Antibody Fv designs against a DUF1902 protein

The target is a DUF1902 domain-containing protein from Hyphomicrobiales, and the sequence used may be just one domain of it.

Target: MSEKLRVICYQDHGVWLAQALEHDICVQADSLDDLYGRLEVAVRLESESGGLDNIAPAPAHFQRMWDKKAGSYTPMSANSDHYEMALAA

Starting Fv: VH: EVKLVESGGGLVKPGGSLKLSCAASGFTLSDYNMSWVRQTADKRLEWVASIYSDGYIVYSGSVKGRFTISRDIARNILYLQMSSLRSEDTAMYYCARRITGDDDKEYWGQGTLVTVSA VL: DVVVTQTPLSLPVSLGDQASISCRSSQSALTAFGINLLEWYLQKPGQSPKLLIYKASNRASGVPDRFSGSGSGTDFTLKISRVEAEDLGVYYCFQNRLDLSTFGGGTKLEIK

Predicted starting complex, target first:
Amino acid sequence: MSEKLRVICYQDHGVWLAQALEHDICVQADSLDDLYGRLEVAVRLESESGGLDNIAPAPAHFQRMWDKKAGSYTPMSANSDHYEMALAA
Amino acid sequence: EVKLVESGGGLVKPGGSLKLSCAASGFTLSDYNMSWVRQTADKRLEWVASIYSDGYIVYSGSVKGRFTISRDIARNILYLQMSSLRSEDTAMYYCARRITGDDDKEYWGQGTLVTVSA
Amino acid sequence: DVVVTQTPLSLPVSLGDQASISCRSSQSALTAFGINLLEWYLQKPGQSPKLLIYKASNRASGVPDRFSGSGSGTDFTLKISRVEAEDLGVYYCFQNRLDLSTFGGGTKLEIK
Repeated sequence: MSEKLRVICYQDHGVWLAQALEHDICVQADSLDDLYGRLEVAVRLESESGGLDNIAPAPAHFQRMWDKKAGSYTPMSANSDHYEMALAA
Repeated sequence: EVKLVESGGGLVKPGGSLKLSCAASGFTLSDYNMSWVRQTADKRLEWVASIYSDGYIVYSGSVKGRFTISRDIARNILYLQMSSLRSEDTAMYYCARRITGDDDKEYWGQGTLVTVSA
Repeated sequence: DVVVTQTPLSLPVSLGDQASISCRSSQSALTAFGINLLEWYLQKPGQSPKLLIYKASNRASGVPDRFSGSGSGTDFTLKISRVEAEDLGVYYCFQNRLDLSTFGGGTKLEIK
């Protein structure tokens, strides 16, 4: 089974942030396109340097943010999105 | 009118140093992702380094540890400090304002020539 | 290292012909977020490169609709539906994923 990361992308004070859930990896950027690229690089670097297994899950409130958008009414907003990111082998 | 003008190129011996400048006009340099790209005599293009609008910096493996990208936001100038120069660094060096978002434009300067020769 | 291979190296055409240029990357340009980070450039003699296509298929501002990009992952194609004299020059593809940004070797579009 390929591993997956659930990722929340959201905007805070004009800055985009991406937070993985299963491993506490977070990046920021000025645009969504830059954010996506930056997260991919961060995940690759962590995977190559010591593996993801030694990185604890994200703080619990991010799981609640995931559940709120995925399982309940979500306003039509550009402020956050939910993604699954496949980890390369 | 968006304009990028590179300068500071020249002839330098191997092991030497050179600082390139890219004067930007018609836009605020720190609002955009900026790159240096070089072209060798055989017409091959090589990306060298980028600095993102928020200050995030990336280098190609061939120059990492020898080159430093930076910017002077007040003067609207992008720099490339080159050190430990090698003959394979000989190229025309372009600065570019990278496309951001969907329908934006990308701009390149005319280039400045760096020749590294004994 | 990422290797980006363009074919053909030289493409002689008559004006009005369709032209097709291939780009193959050893690293997939398709991100985990479904975006192909592949660009096409044209460099005319004596000029700096100009962006034609970004994200594999989006035309940059001011680029005529006779230019189209397609493909996904590792294989990409640039097509010119009716070649004009102003289209002559060297075409480059550029893969820009994972900070491993790499240009192809170029394809010279020239008159037969």

The site centres on a helix bearing Asp33, Asp34, Arg38 and Glu40, with Asp30 on the preceding loop and Tyr83 and Met85 on a nearby strand. Binder residues are marked HC (heavy chain) or LC (light chain), and unmarked residues are the target's. Numbering is sequential along each chain rather than by an antibody scheme.

All structures and binding effects here, however plausible, are computed rather than measured. Each design is made from and compared with the incumbent, the best so far.

Design 1. HC S53T + LC A32Y. HC Ser53, in CDR-H2, hydrogen-bonds to Asp30. LC Ala32, in CDR-L1, touches Met85 and makes a backbone hydrogen bond with Glu40. The pair is superior by the score and becomes the incumbent. The pose shifts: HC Thr53 keeps its bond, while LC Tyr32 gives up Glu40 and lies against Tyr36 and Met85. LC Phe33 trades Tyr83 for Leu32, and LC Leu98 moves from Glu40 to Gly37 and Arg38. The added ring plausibly covers more nonpolar surface, though neither substitution is isolated.

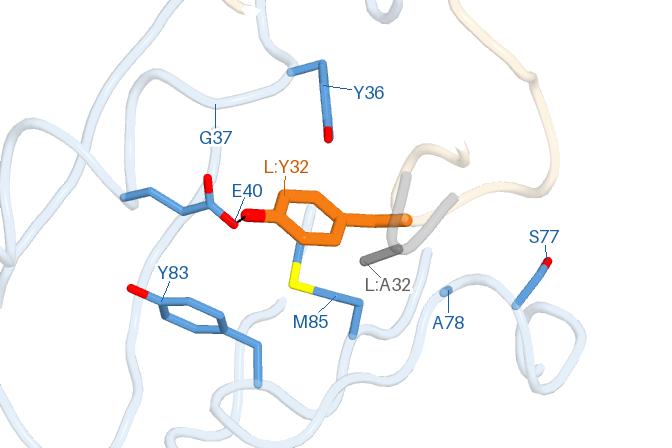
LC A32Y near Tyr36, Glu40 and Met85, with the old binder laid onto the new pose; the old side chain is gray, the new one orange and the target blue. These views use one predicted model apiece and draw its polar contacts as dashes; the description keeps to bonds found in a majority of the models.

Design 2. HC Y56F + LC L30R + LC Y32L + LC L37R. HC Tyr56 rests on Arg38, LC Leu30 on Ser77, and LC Tyr32 on Tyr36 and Met85, while LC Leu37 grazes Asp33. The set is predicted to be severely damaging. No reliable pose emerges. Adding two charges and removing a ring may disrupt CDR-L1, but the blame cannot be apportioned.

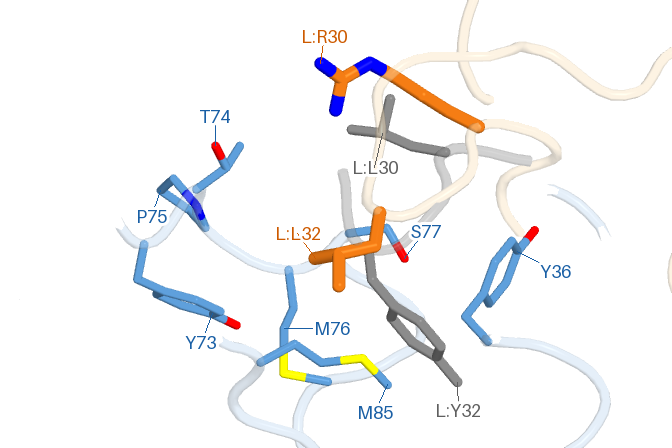
LC Y32L and LC L30R near Tyr36, Ser77 and Met85.

Design 3. HC T53S + HC D54Y + HC Y56D + LC Y32F. HC Thr53 bonds to Asp30. HC Asp54 forms a salt bridge with Arg38, close to the like charge of Asp30. HC Tyr56 also contacts Arg38, and LC Tyr32 meets Tyr36 and Met85. By the score this design is far inferior, and its placement is uncertain. Replacing both partners of Arg38 is one possible cause.

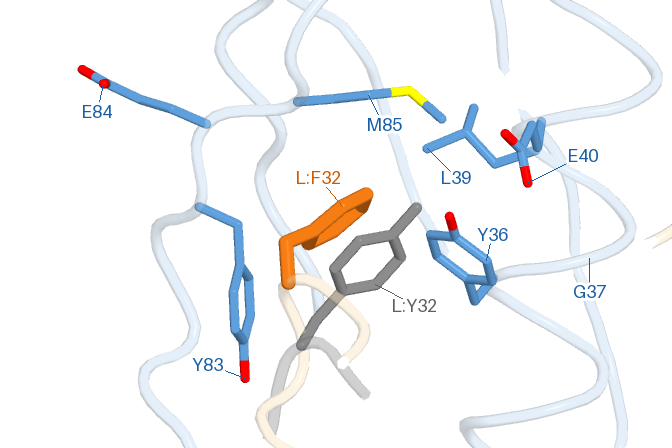
LC Y32F among Tyr36, Leu39, Tyr83 and Met85.

Design 4. HC Y56Q + LC F33E. HC Tyr56 lies along Arg38, and LC Phe33 sits against Leu32 and Met85. The prediction is of heavy damage, with no dependable complex. A carboxylate is costly to bury among nonpolar residues, though losing the HC ring could matter too.

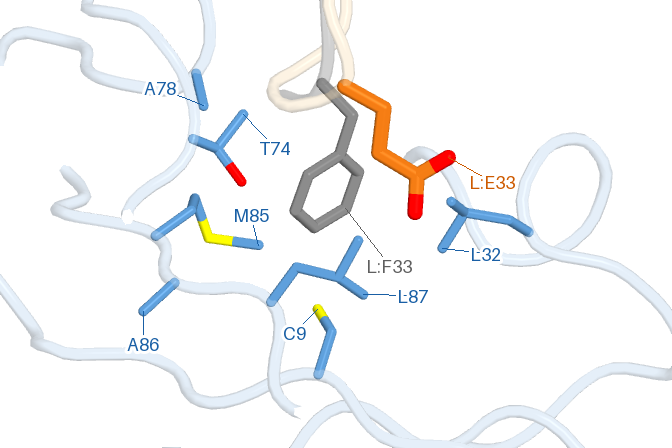
LC F33E near Cys9, Leu32 and Met85, overlaid on the incumbent's pose.

Design 5. LC L30W + LC N96D. LC Leu30 contacts Ser77, while LC Asn96, in CDR-L3, has no persistent target partner. This pair is much inferior by the score. The Fv finds no settled position. The sparse contacts do not explain this, and altered loop shape is only a guess.

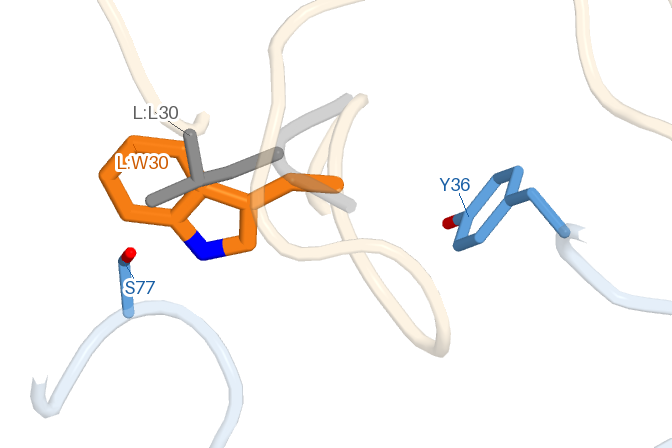
LC L30W near Tyr36 and Ser77, overlaid on the incumbent's pose.

Design 6. LC L30P. The leucine that contacts Ser77 is replaced alone. The substitution is predicted to be very damaging and leaves no trustworthy pose. Proline restricts the backbone and removes an amide hydrogen. With arginine and tryptophan also appearing here in inferior designs, the leucine may serve to shape CDR-L1 and present the neighbouring rings.

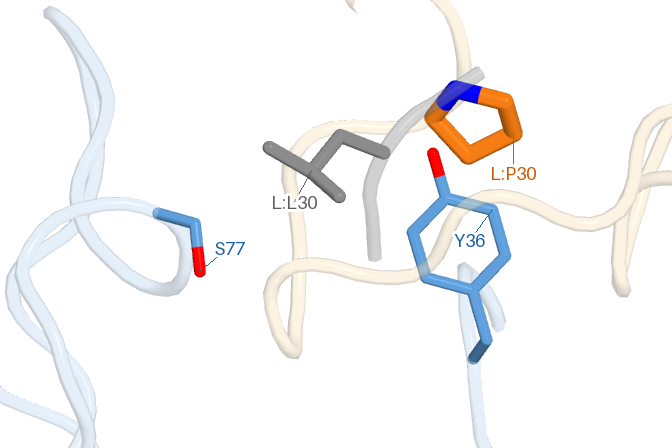
LC L30P near Tyr36 and Ser77, overlaid on the incumbent's pose.

Design 7. HC Y56F + LC S28D + LC G34S + LC K55S. HC Tyr56 contacts Arg38, and LC Lys55, in CDR-L2, pairs with Asp33. LC Ser28 and LC Gly34 have no lasting target contact. The score puts this design far below the incumbent, and its docking is unresolved. Losing a salt bridge while adding negative charge may suit this acid-rich site poorly, and the glycine may be needed for the loop's turn.

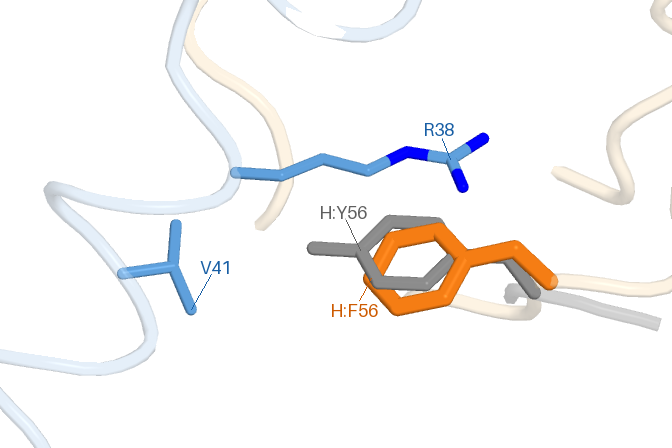
HC Y56F near Arg38 and Val41.

Design 8. HC D54Y. The aspartate sits between an attraction to Arg38 and a possible repulsion from Asp30. Exchanging it is predicted to be strongly damaging. No convincing complex forms. The salt bridge is apparently worth more than relief from the like charge, although tyrosine's bulk may contribute. This substitution could by itself account for design 3.

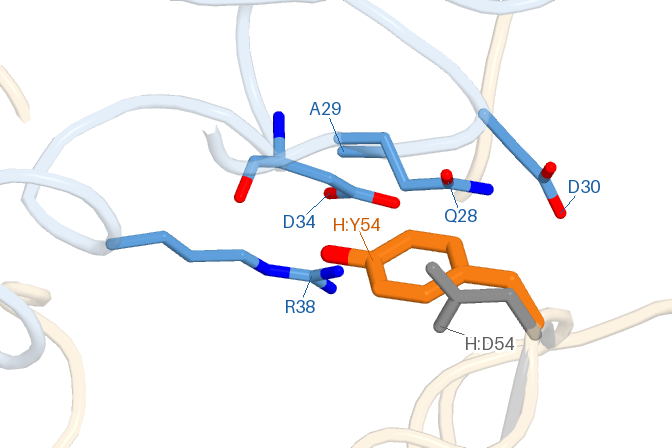
HC D54Y near Asp30, Asp34 and Arg38, overlaid on the incumbent's pose.

Design 9. LC I35N. LC Ile35, in CDR-L1, only brushes Asp33. The substitution is predicted to be advantageous and is carried forward. LC Asn35 lies against Asp33 and hydrogen-bonds to it. LC Thr31 also gains contact with Asp33, and LC Tyr32 bonds to the Met85 backbone. The likely reason is that an amide can donate a hydrogen bond to the carboxylate, which isoleucine's hydrocarbon cannot.

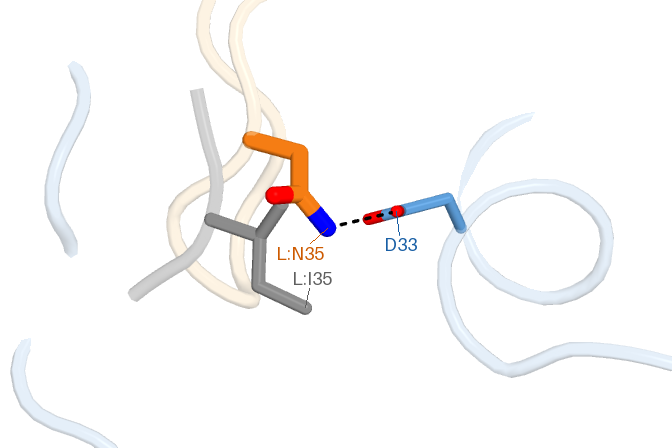
LC I35N beside Asp33.

Design 10. HC D54S + HC Y56R. The outgoing residues hold Arg38 by a salt bridge and by packing, respectively. The result is markedly inferior by the score. The Fv adopts a different pose, in which HC Ser54 has no stable partner and HC Arg56 skims Asp53, Ala56 and Pro57. Removing the acid and adding a positive charge probably makes CDR-H2 a poor match for Arg38.

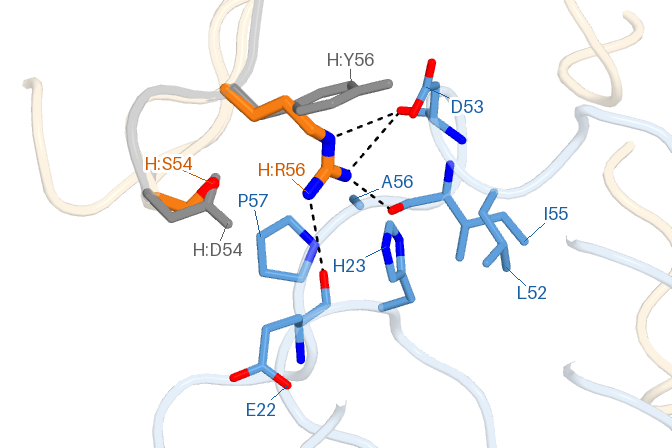
HC Y56R and HC D54S near Asp53, Ala56 and Pro57, with the old binder laid onto the new pose.

Design 11. LC Y32L + LC L100Y. In the incumbent, LC Tyr32 contacts Tyr36, Tyr73, Pro75, Ser80, Tyr83, Glu84 and Met85, bonding to the backbones of Tyr73 and Met85. LC Leu100, in CDR-L3, just reaches Arg44. Together the substitutions are predicted to be highly damaging. LC Leu32 retains only Tyr36, Tyr83 and Met85, and LC Thr31 loses Asp33. LC Tyr100 now rests on Arg44, and HC Tyr52, LC Phe33 and LC Leu37 gain contacts. Leucine may fill the patch less well than a flat ring, but its effect is not separated from that of LC L100Y.

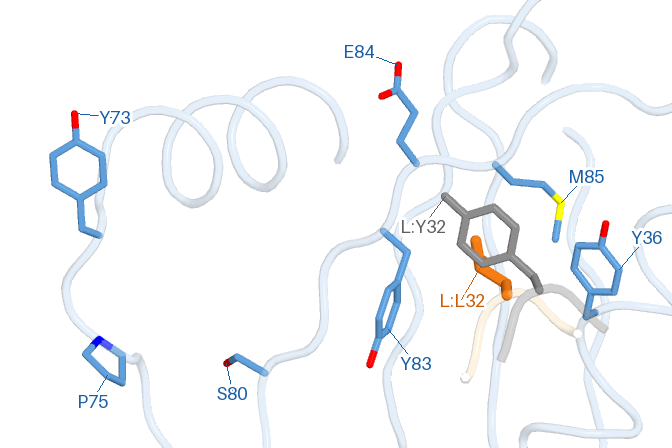
LC Y32L among Tyr36, Tyr73, Tyr83 and Met85.

Design 12. HC Y56R + LC Y32R. One tyrosine covers Arg38, and the other spans the patch around Tyr36, Tyr83 and Met85. This design proves far inferior by the score, with no well-defined pose. One arginine would face a like charge and the other a largely nonpolar surface, so either could be responsible.

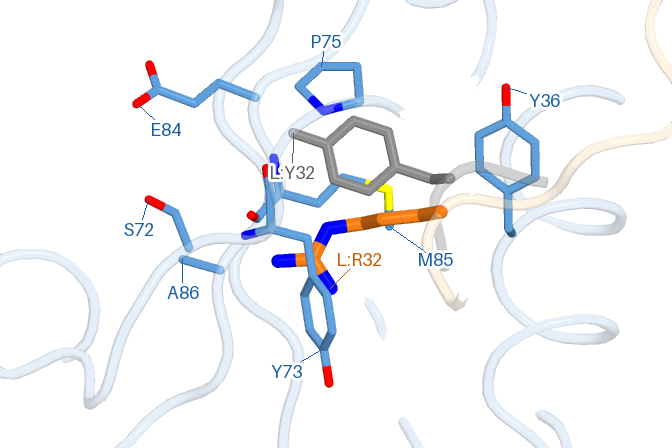
LC Y32R near Tyr36, Tyr73 and Met85, overlaid on the incumbent's pose.

Design 13. HC T53D + LC S28E + LC D99T + LC L100V. HC Thr53 bonds to Asp30, and LC Ser28 lightly touches Ser77 and Asn79. LC Asp99 forms a salt bridge with Arg44, which LC Leu100 grazes. Substantial damage is predicted, and the binder cannot be placed reliably. An acid facing Asp30 and the loss of the acid facing Arg44 are both plausible causes.

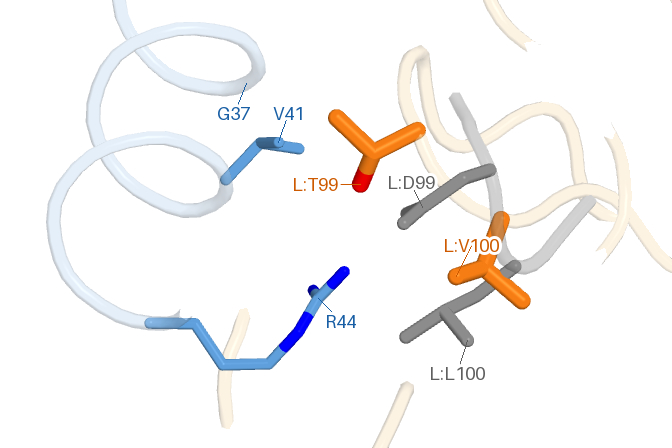
LC D99T and LC L100V near Val41 and Arg44, overlaid on the incumbent's pose.

Design 14. HC D31S + HC Y52F + LC Y32F + LC L98M. HC Asp31, in CDR-H1, has no regular partner, and HC Tyr52 only skims Asp34 and Arg38. LC Tyr32 occupies its broad patch with its backbone-directed hydrogen bonds, and LC Leu98 covers Gly37, Arg38 and Val41. The combination is superior by the score, and all four substitutions enter the incumbent. HC Ser31 remains free of contacts, HC Phe52 settles on Asp34, and LC Met98 adds Asp34 to the leucine's partners. LC Phe32 loses the hydrogen bonds and the contacts with Tyr73, Pro75 and Ser80, but reaches Val7, Cys9 and Leu39. LC Phe33 exchanges Met85 for Cys9 and Tyr83, while LC Leu37 gains Asp33 and LC Thr31 loses it. Without its hydroxyl, the LC 32 ring may sit deeper among nonpolar residues, though no single substitution can be credited.

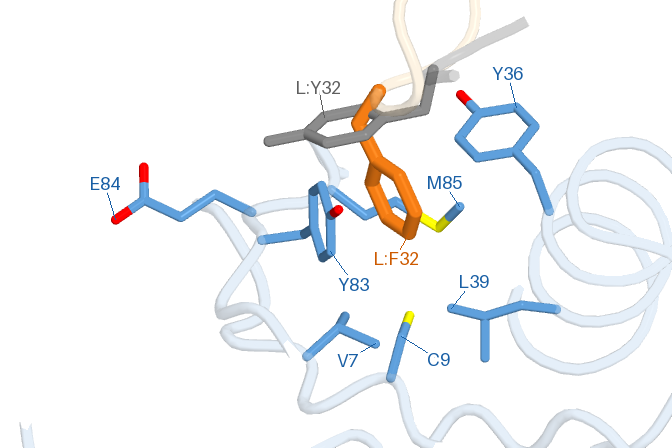
LC Y32F among Val7, Cys9, Tyr36, Leu39, Tyr83 and Met85.

Design 15. HC T100S. This CDR-H3 threonine makes no sustained contact with the target. Serine is predicted to be tolerated, with essentially no change, so the incumbent stays. The new residue is equally uninvolved, which probably explains why the missing methyl group matters little.

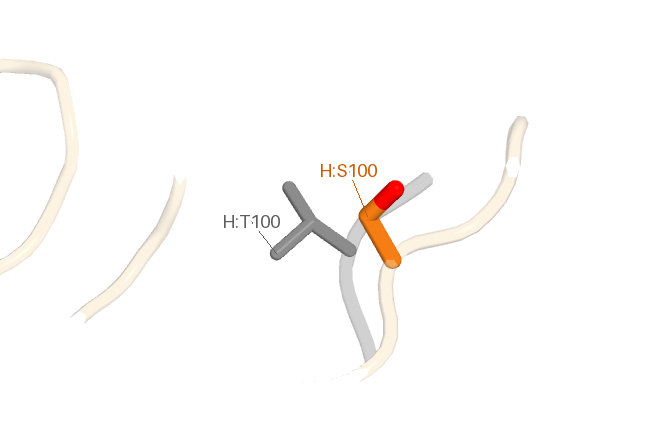
HC T100S, with no target residue close enough to draw.

Design 16. HC F52P + LC L30Y + LC F33L + LC L37F. HC Phe52 rests on Asp34, and LC Leu30 brushes Tyr36. LC Phe33 meets Cys9, Leu32, Tyr36 and Tyr83, and LC Leu37 contacts Asp33. By the score, the design is greatly inferior. No credible pose remains. It removes two contacting rings and replaces the LC leucine that proved sensitive in design 6, so several causes are possible.

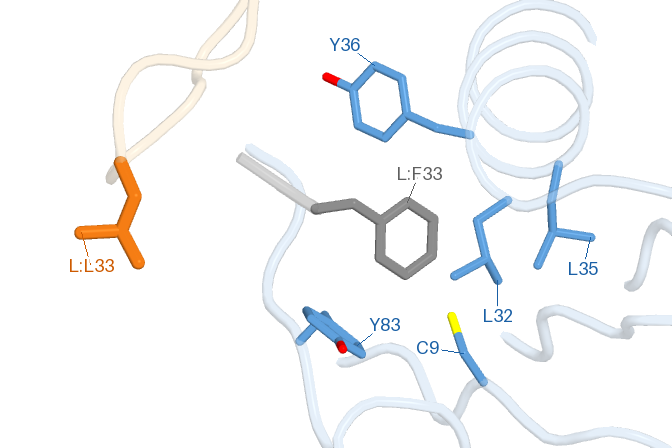
LC F33L near Cys9, Leu32, Tyr36 and Tyr83, overlaid on the incumbent's pose.

Design 17. HC D54V + HC Y56T + LC D99G + LC L100Y. HC Asp54 and HC Tyr56 engage Arg38, while LC Asp99 and LC Leu100 engage Arg44, each pair supplying a salt bridge and packing. The set is predicted to be severely damaging, and the complex is left undefined. Both arginines lose their acidic partners, which is the likeliest explanation.

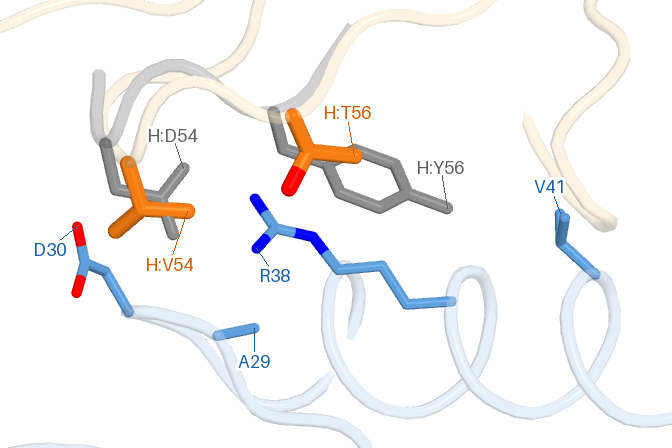
HC D54V and HC Y56T near Asp30, Arg38 and Val41, overlaid on the incumbent's pose.

The best overall is design 14, which carries HC D31S + HC Y52F + HC S53T + LC A32F + LC I35N + LC L98M relative to the start. It is far superior to the starting Fv by the score, and its interface is predicted with confidence.

Final Fv: VH: EVKLVESGGGLVKPGGSLKLSCAASGFTLSSYNMSWVRQTADKRLEWVASIFTDGYIVYSGSVKGRFTISRDIARNILYLQMSSLRSEDTAMYYCARRITGDDDKEYWGQGTLVTVSA VL: DVVVTQTPLSLPVSLGDQASISCRSSQSALTFFGNNLLEWYLQKPGQSPKLLIYKASNRASGVPDRFSGSGSGTDFTLKISRVEAEDLGVYYCFQNRMDLSTFGGGTKLEIK

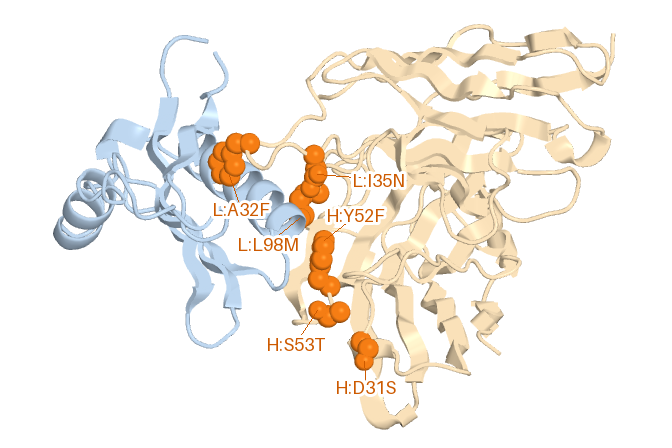
The final complex, with the target pale blue, the binder pale orange and side chains that differ from the start as orange spheres.

Against this target, the predictions favor aromatic rings at LC 32 and LC 33, covering the nonpolar patch of Val7, Cys9, Leu32, Tyr36, Leu39, Tyr83 and Met85. The best design has phenylalanine at both. Nonpolar side chains at HC 52 and LC 98 lie over the helix around Asp34, Gly37 and Val41.

They also favor matched partners for the target's charges. Single substitutions support a neutral hydrogen-bond donor at LC 35 for Asp33 and an acid at HC 54 for Arg38. The best model also pairs LC Lys55 with Asp33, LC Arg97 with Glu40, LC Asp99 with Arg44 and HC Thr53 with Asp30, and keeps HC Tyr56 on Arg38, although none of these is tested alone.

The clearest things to avoid are proline in place of LC Leu30 and tyrosine in place of HC Asp54. On weaker evidence from combined substitutions, the predictions also disfavor other replacements at those positions, charged or aliphatic residues at LC 32 and LC 33, loss of HC Tyr56, broken salt bridges and new like charges facing Asp30 or Arg38.